A binder for this polyketide cyclase has a mixed surface to cover: a sheet of strands with exposed hydrophobic side chains, bordered by both acidic and basic residues. It has to bury the greasy part without leaving the nearby charges short of water or partners.

Target: MCSDFTSIRQNYDRALVAELPGGRTAYSYDGIDEFWMGLRASFPNAKFEVHHTIGLDEKMLSPRSAIRWSLSGKHDGLGAFGKPTGADVYIMGISHAEFGPRGIRREFTVFDEVAIWKQILLHSGEV

Starting minibinder, 80 residues: NLLSEEDKEILRELVRAVFPEEEQEKALEFFLKNLEPDVLEDFAEMFSNYLKESKKYGWTEEDVKESMRRIMKQYIKNNQ

A model of the two together, with the target as the first chain:
């Protein structure tokens, strides 16, 4: 899996809502897992790093956590980003989770998928 | 409200660099009211690292600004 707070199925409430890049919404761990697996399939040897972790605990709100992360590596697998091109890819993102009594009940992840496509296309345009 | 005066200045510089002029006031208003200092630090570090890495990955400065804008806009959407 990609990060600590998205690690395993039992960490998630059955009624979870996850907001994913591109305006996608997932309503189960399986949908979240499918999203991350598609990304990993395109970059199977990429390095995923967590650079910053925040615990957020506010009065009248559920506990929260946030991470800032990066993904760097080559486009050398067949997945969410088509046939492998060998392009070097670097992106950063932020993922937030809200915790309820049965686990994560709301999550969102933001990173720029367009940036991945631009890096792939720029590589393909090299002579 | 949550940001120190130093953090507010960092935020103003970031919004000015990333957002088109016509969007800056609204974006700044949202972040001044809602953004935690640690998340502001994350945005600033992302922008800095993207600029640093841009040559290696063939990105222009404008590509970096556009990417940061998309990230920050999505953050606004998910926190309204």
């Amino acid at each position: 899996m990609c990060s600590d707070f998205t690690s395993i199925r039992q960490n998630y409430d059955r009624a979870l809502v996850a907001e994913l890049p591109g305006g996608r919404t997932a309503y189960s761990y399986d949908g979240i897992d499918e999203f991350w697996m598609g990304l990993r399939a395109s970059f199977p040897n990429a390095k995923f790093e967590v650079h910053h972790t925040i615990g957020l605990d506010e009065k009248m709100l559920s506990p929260r956590s946030a991470i800032r992360w990066s993904l760097s590596g080559k486009h050398d697998g067949l997945g969410a980003f088509g046939k492998p091109t060998g392009a070097d890819v670097y992106i950063m993102g932020i993922s937030h989770a809200e915790f309820g009594p049965r686990g994560i009940r709301r999550e969102f992840t933001v990173f720029d998928e367009v940036a991945i496509w631009k890096q792939i296309l720029l590589h393909s345009g090299e002579v | 409200n949550l940001l120190s005066e130093e953090d507010k200045e960092i935020l103003r510089e970031l919004v000015r660099a990333v957002f088109p002029e016509e969007e800056q006031e609204k974006a700044l208003e949202f972040f001044l009211k809602n953004l935690e200092p640690d998340v502001l630090e994350d945005f600033a570090e992302m922008f800095s690292n993207y600029l640093k890495e841009s040559k290696k990955y063939g990105w222009t400065e404008e590509d970096v600004k556009e990417s940061m804008r998309r990230i920050m806009k999505q953050y606004i959407k998910n926190n309204q």

The binder's third helix lies across target Ile94, Met92 and Tyr90, and its fourth runs past target Phe108, Asp112 and Lys118. All structures and binding changes here are computed predictions, and none is measured. Each mutant is compared with the parent sequence, meaning the best design so far, and replacements are always in the binder.

## Tyr57Trp

Tyr57, on the third helix, rests against target Asp88, Val89 and Tyr90. With Tyr57Trp applied, binding is predicted to improve, and this becomes the parent sequence. Of those partners, tryptophan keeps only Tyr90, while binder Asn78 picks up target Glu19. The contacts don't readily explain the gain.

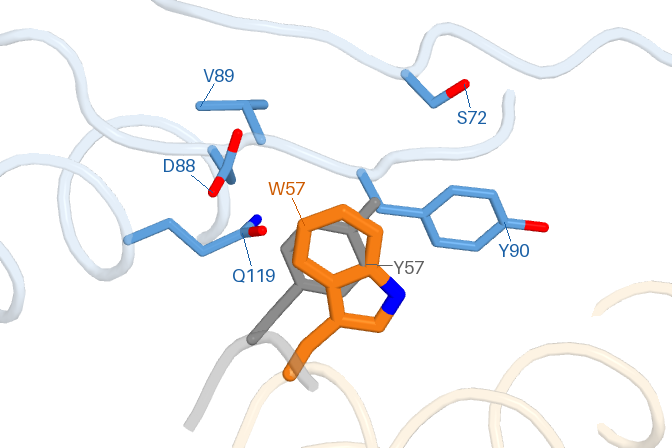
Tyr57Trp near target Asp88, Val89 and Tyr90, with the old side chain gray, the new one orange and target residues blue. The close-ups each come from a single predicted structure, whose polar contacts are dashed; the text follows the consensus of the predictions, so the two can differ.

## Asp38Arg

Asp38 sits early in the third helix, against target Ile54. The Asp38Arg mutant is modelled as a far weaker binder than the parent sequence. Arginine forms a salt bridge with target Glu58, but the binder shifts and its Asp42 loses a hydrogen bond to target His52. The new charge pair probably cannot repay that disturbance.

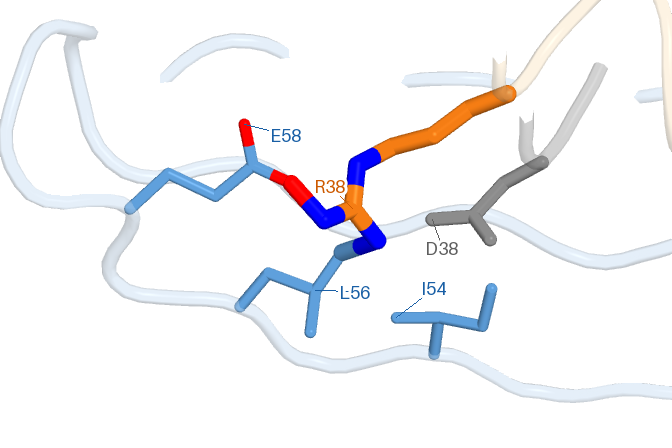
Asp38Arg near target Ile54, Leu56 and Glu58.

## Met46Gln

Met46, midway along the third helix, covers target Arg68, Met92, Gly93 and Ile94. Under Met46Gln, predicted affinity drops sharply. No reliable bound arrangement emerges, so I can only infer that this parent sequence copes badly with a polar amide over the hydrophobic patch.

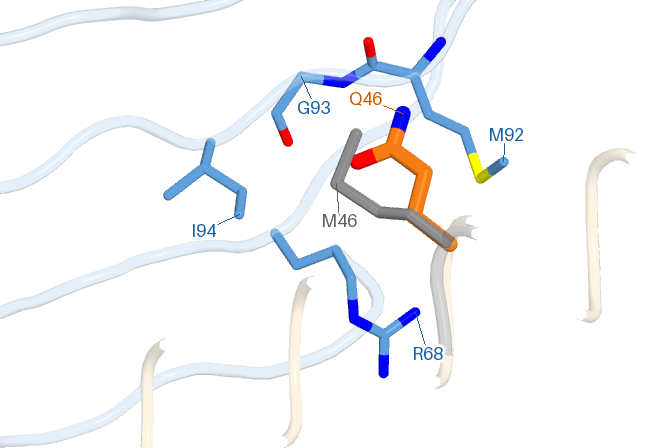
Met46Gln laid onto the earlier pose, with target Arg68, Met92, Gly93 and Ile94.

## Glu41Gln + Met46Phe

Glu41 only grazes target His52, whereas Met46 occupies the central patch. In the presence of Glu41Gln + Met46Phe, modelled binding appears diminished. Gln41 has no stable partner, and phenylalanine keeps methionine's neighbours, but binder Tyr50 loses its hydrogen bond to the target Met92 backbone. A rigid ring may fit less well, though the two replacements aren't separated.

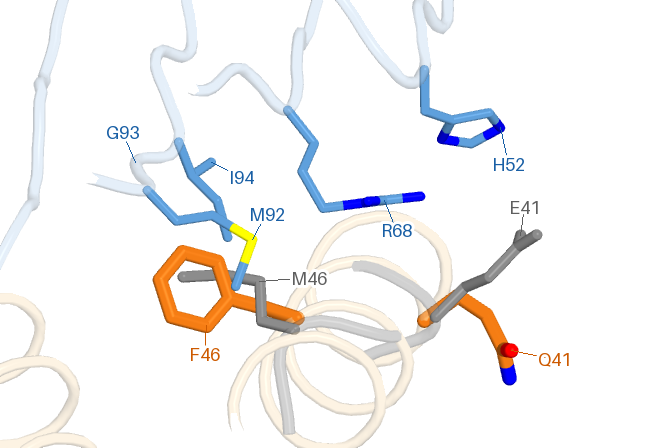
Glu41Gln + Met46Phe near target His52, Arg68, Met92 and Ile94.

## Glu36Ala

Glu36, in the loop before the third helix, forms a salt bridge with target Arg64. From what the model says, Glu36Ala likely weakens binding a great deal. Alanine holds on to nothing, the pose moves, and binder Asn78 leaves target Phe108. That suggests the charge pair helps position the whole binder.

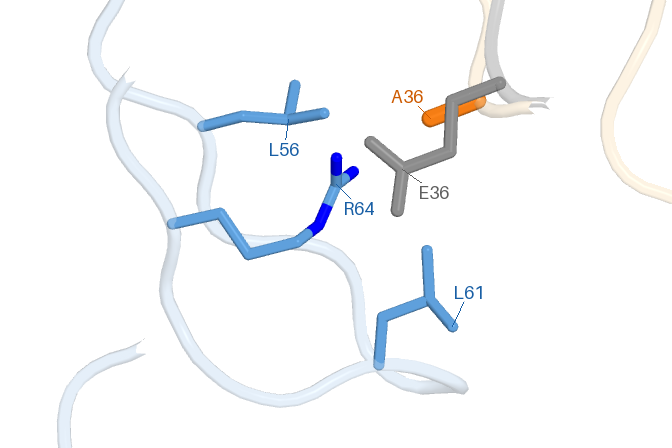
Glu36Ala near target Leu56, Leu61 and Arg64.

## Glu45Gln + Ser67Asp + Lys77Arg

Glu45 leans on target Arg68. On the fourth helix, Ser67 hydrogen-bonds to target Asp112 and Lys77 brushes target Gly23. With all three replacements applied, expected binding is greatly reduced, and no convincing complex forms. Swapping a hydroxyl for a carboxylate beside target Asp112 is a plausible cause, but it isn't isolated.

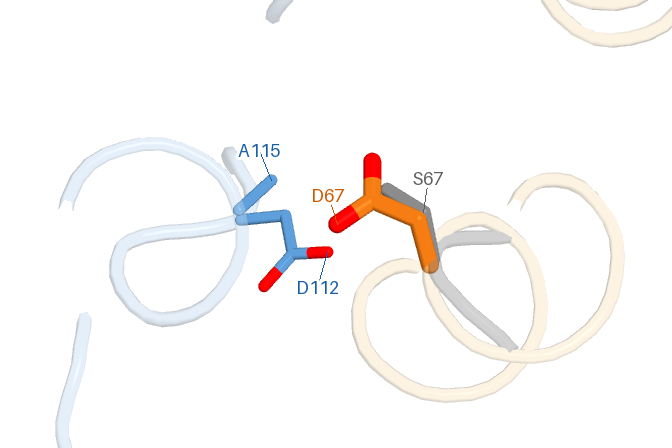
Ser67Asp laid onto the earlier pose, with target Asp112 and Ala115.

## Arg70Glu + Lys77Arg + Asn79Glu

Arg70 pairs with target Asp112 and touches target Val114, close to the like charge of target Lys118. Lys77 and Asn79 skim target Gly23 and Phe108, respectively. This triple mutant is predicted to be much the weaker binder, with no dependable placement. Reversing the charge facing target Asp112 could explain it, although the other replacements may contribute.

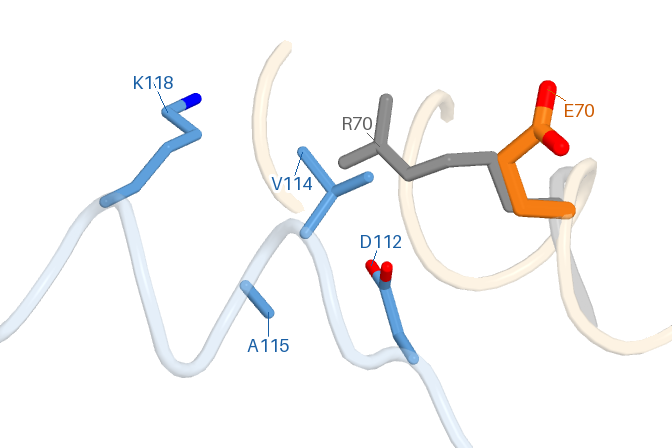
Arg70Glu laid onto the earlier pose, with target Asp112, Val114 and Lys118.

## Val39Ile + Asp42Val + Trp57Arg

Along the third helix, Val39 just reaches target His96, Asp42 bonds to target His52 and Arg68, and Trp57 lies on target Tyr90. Under these three replacements, computed affinity moves upward, and all are carried forward.

Ile39 now meets target Ile54 and Leu56, Val42 meets target Arg68 and Ile94, and Arg57 stays on target Tyr90. Binder Glu45 takes over the hydrogen bond and salt bridge that Asp42 made. The set probably gains hydrophobic burial while keeping both polar partners satisfied.

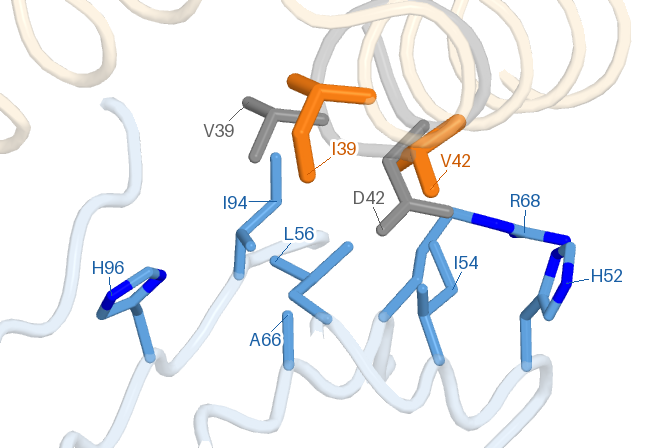
Val39Ile + Asp42Val near target His52, Ile54, Leu56, Arg68 and Ile94.

## Met46Gln + Glu53Asn + Asn78Ala

Met46 covers the central patch and Glu53 lies against target Tyr90. Asn78 touches target Phe108, and its backbone hydrogen-bonds to target Arg106. In the presence of these replacements, predicted binding appears greatly diminished. Gln46 bonds to the target Met92 backbone, and Asn53 and Ala78 keep the old partners. However, binder Tyr50 leaves target Tyr90, and binder Tyr75 leaves target Ile94 and His96. No single replacement can be blamed from this alone.

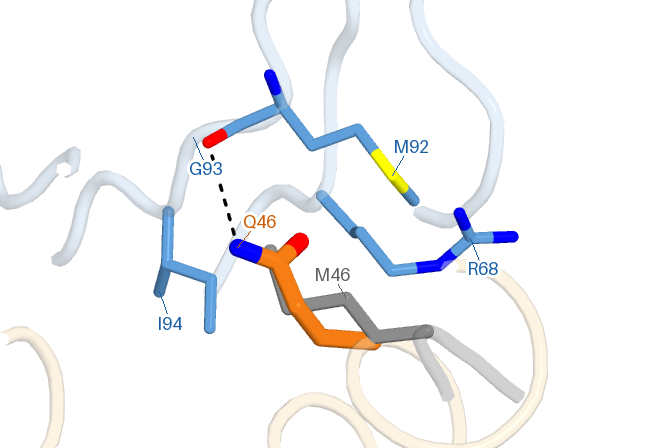
Met46Gln near target Arg68, Met92, Gly93 and Ile94.

## Met46Gln + Glu53Asn + Asp63Glu

The same two third-helix positions change along with Asp63, which forms a salt bridge with target Lys118. According to the model, this combination likely cuts binding severely. It yields no trustworthy pose to inspect, but suspicion falls on the pair shared with the previous mutant.

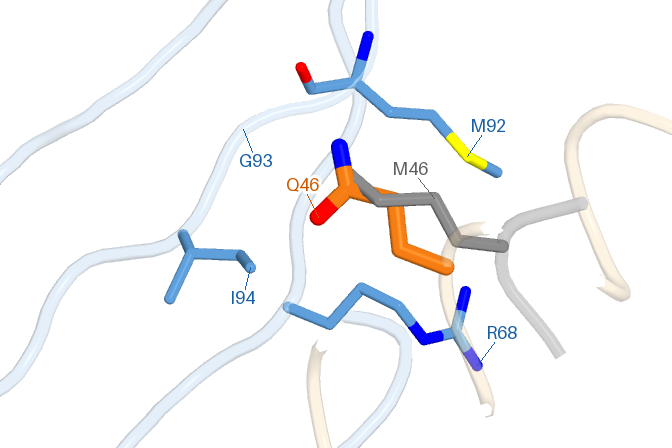
Met46Gln beside target Arg68, Met92 and Ile94.

## Met46Gln + Glu53Asn

Here only Met46, over target Met92 and Ile94, and Glu53, on target Tyr90, change. With the pair applied, binding is predicted to fall steeply. Gln46 again finds the target backbone, while binder Tyr50 and Tyr75 lose target Tyr90 and Ile94, respectively. These two replacements suffice for the loss without a third.

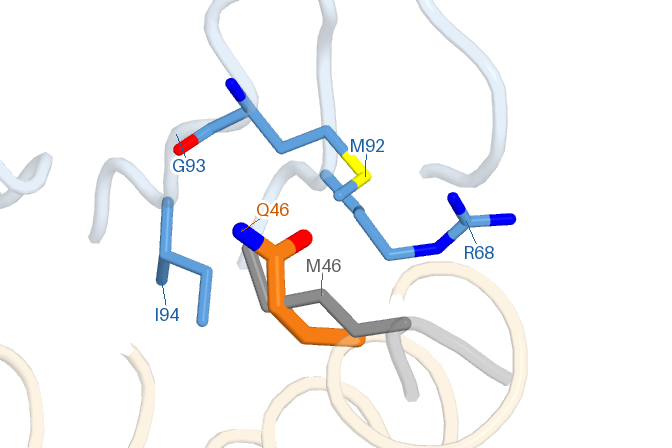
Met46Gln with target Arg68 and Met92 through Ile94.

## Arg57Leu

Arg57 rests on target Tyr90 at the end of the third helix. Built from the parent sequence, the Arg57Leu mutant is modelled as the weaker binder. Leucine contacts target Gln119 instead, and binder Trp59 also leaves target Tyr90. Uncovering that ring may be the cost.

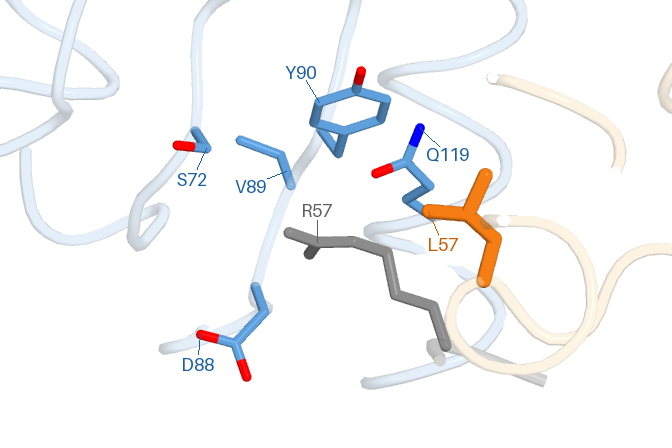
Arg57Leu near target Tyr90 and Gln119.

## Met46Gln in the current parent sequence

Met46 still covers target Arg68, Met92, Gly93 and Ile94, but the binder now carries Ile39, Val42 and Arg57. Under Met46Gln alone, predicted affinity hardly moves, and the parent sequence stays. Glutamine keeps most of the packing and hydrogen-bonds to the target Met92 backbone.

The same replacement was very costly earlier, so context matters: perhaps Val42 now shares the job of covering target Ile94. The comparison also implicates Glu53Asn in the double mutant's loss, at least alongside Gln46.

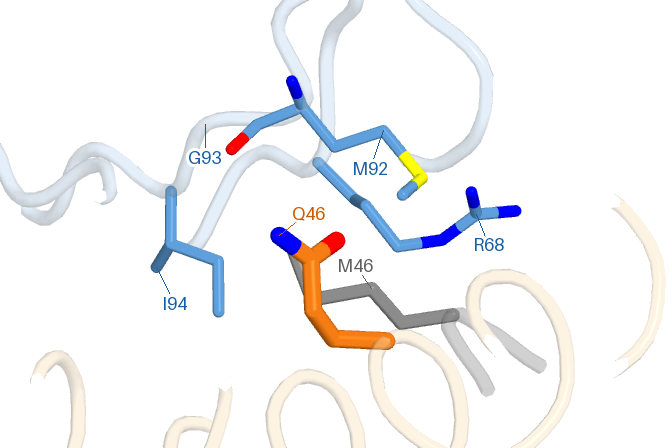
Met46Gln against target Arg68, Met92, Gly93 and Ile94.

## Met46Gln + Tyr50Leu + Glu53Asn

Tyr50 spans target Tyr90 and Met92, between Met46 on the central patch and Glu53 on target Tyr90. With all three replaced, computed binding appears much diminished. Gln46 makes its backbone bond, but Leu50 reaches only target Met92, Asn53 has no lasting contact, and binder Trp59 leaves target Tyr90. This fits asparagine being a poor substitute at position 53.

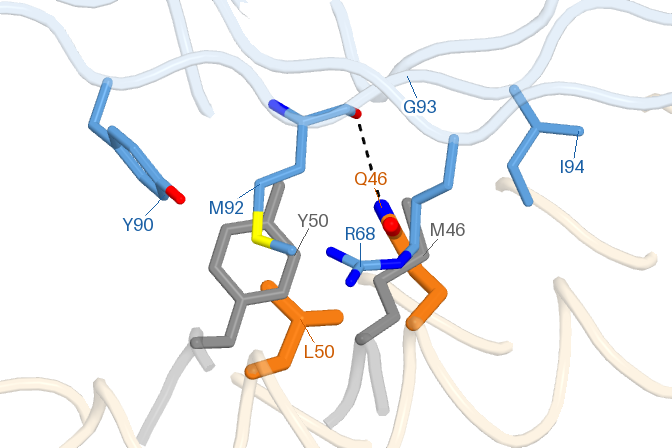
Met46Gln + Tyr50Leu near target Tyr90, Met92 and Ile94.

## Met46Gln + Asn49Glu + Asn78Ala

Met46 sits on the central patch, Asn49 lightly brushes target Arg68 and Met92, and Asn78 contacts target Arg106 and Phe108. From what the model says, this trio likely enhances binding, and it becomes the parent sequence.

Gln46 bonds to the target Met92 backbone, while Ala78 keeps both old contacts and adds target Glu19. Glu49 remains marginal, though its charge may complement target Arg68. Since Met46Gln alone was neutral, the gain probably needs one or both of the others.

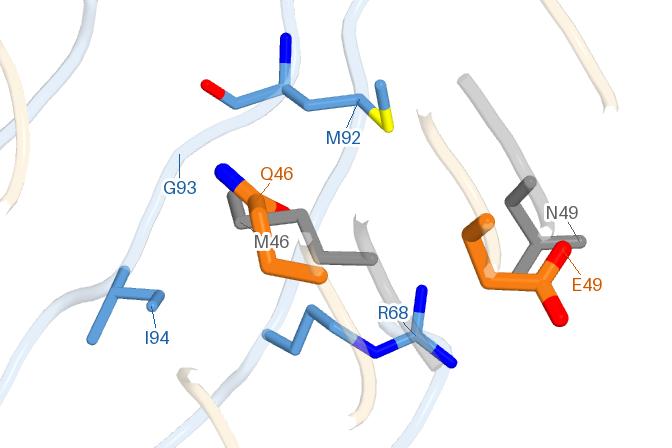
Met46Gln + Asn49Glu near target Arg68, Met92 and Ile94.

## Val42Leu + Arg57Leu + Arg70Lys

Val42 nestles among target Ile54, Ala66, Arg68 and Ile94, Arg57 touches target Tyr90, and Arg70 pairs with target Asp112. With these replacements applied, predicted binding is roughly maintained, and none is kept. Leu42 adds target His52 and Ile67, Leu57 holds target Tyr90 this time, and Lys70 touches target Asp112 without a salt bridge. Gains and losses may cancel.

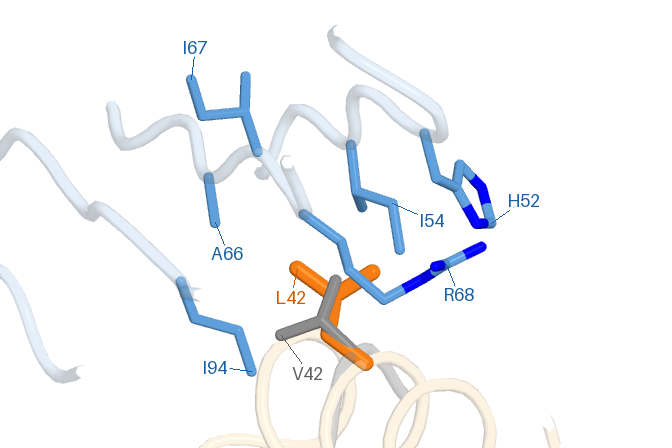
Val42Leu among target His52, Ile54, Ala66, Ile67 and Ile94.

## Phe47Tyr

Phe47, on the third helix, has no consistent contact with the target. The Phe47Tyr mutant is predicted to be neither stronger nor weaker, so the parent sequence stands. Tyrosine finds no partner either, which presumably explains why the hydroxyl matters so little.

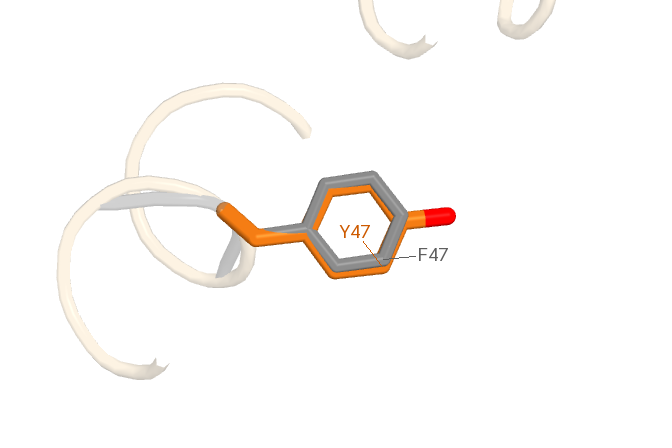
Phe47Tyr, with no target residue close enough to draw.

## Glu41Ala + Tyr50Ala

In this parent sequence, Glu41 touches target Ile54 and Tyr50 touches target Met92. Under Glu41Ala + Tyr50Ala, modelled affinity rises, and both are carried forward. Ala50 still reaches target Met92, while Ala41 scarcely meets target Ile54. Binder Asp38 gains a hydrogen bond to target His96, and binder Gln74 gains one to the target Gly22 backbone. Smaller side chains may let the helices settle better, though neither replacement is tested alone.

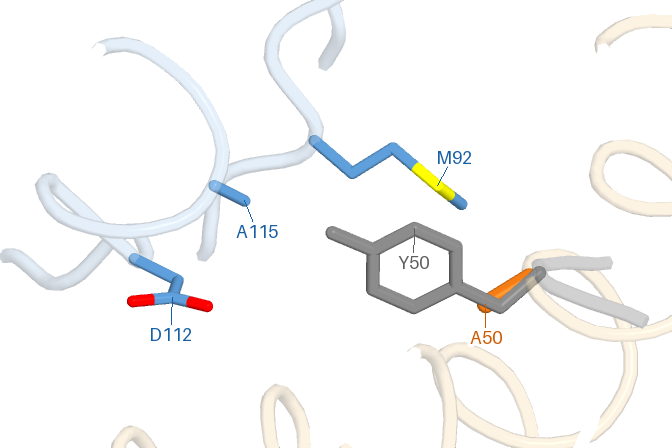
Tyr50Ala near target Met92, Asp112 and Ala115.

## Glu36Asp + Glu49Leu + Glu53Lys

Glu36 pairs with target Arg64, Glu49 lies against target Arg68, and Glu53 against target Tyr90. In the presence of these replacements, predicted binding appears drastically diminished, and the binder has no well-defined placement. The losses seen with other replacements at positions 36 and 53 make both suspects, but Glu49Leu can't be excluded.

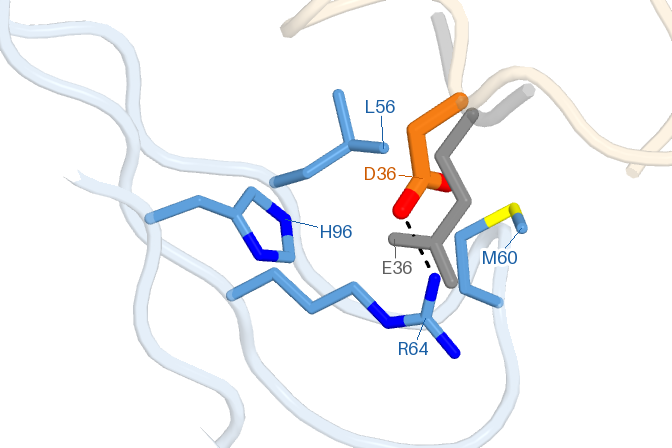
Glu36Asp near target Leu56, Met60, Arg64 and His96.

## What the predictions favor

The best design is the Glu41Ala + Tyr50Ala mutant, predicted to bind far better than the start and with a confidently modelled interface. In full it carries Val39Ile + Glu41Ala + Asp42Val + Met46Gln + Asn49Glu + Tyr50Ala + Tyr57Arg + Asn78Ala.

Final sequence: NLLSEEDKEILRELVRAVFPEEEQEKALEFFLKNLEPDILAVFAEQFSEALKESKKRGWTEEDVKESMRRIMKQYIKANQ

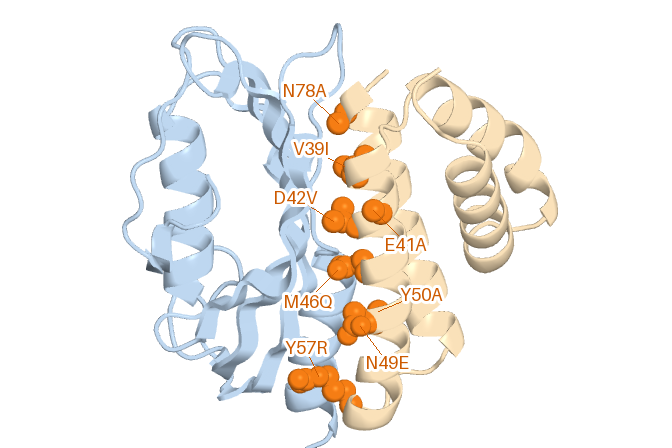
The final complex, with the target pale blue, the binder pale orange and side chains that differ from the start as orange spheres.

The predictions favor aliphatic side chains at binder positions 39 and 42, over the sheet around target Ile54, Ile94 and Phe108. Position 46 takes methionine or, in the later backgrounds, a glutamine that bonds to the target Met92 backbone. Alanine is enough at positions 41, 50 and 78.

Around that centre, they favor matched polar partners: binder Glu36 with target Arg64, Asp38 with target His96, Glu45 with target His52 and Arg68, and Ser67 and Arg70 with target Asp112. Binder Glu53, Arg57 and Trp59 cover target Tyr90.

They disfavor removing the acid at binder position 36, putting arginine at 38, and replacing Arg57 with leucine on its own. On evidence from combined replacements, they also argue against asparagine at 53, phenylalanine at 46, and acids facing target Asp112.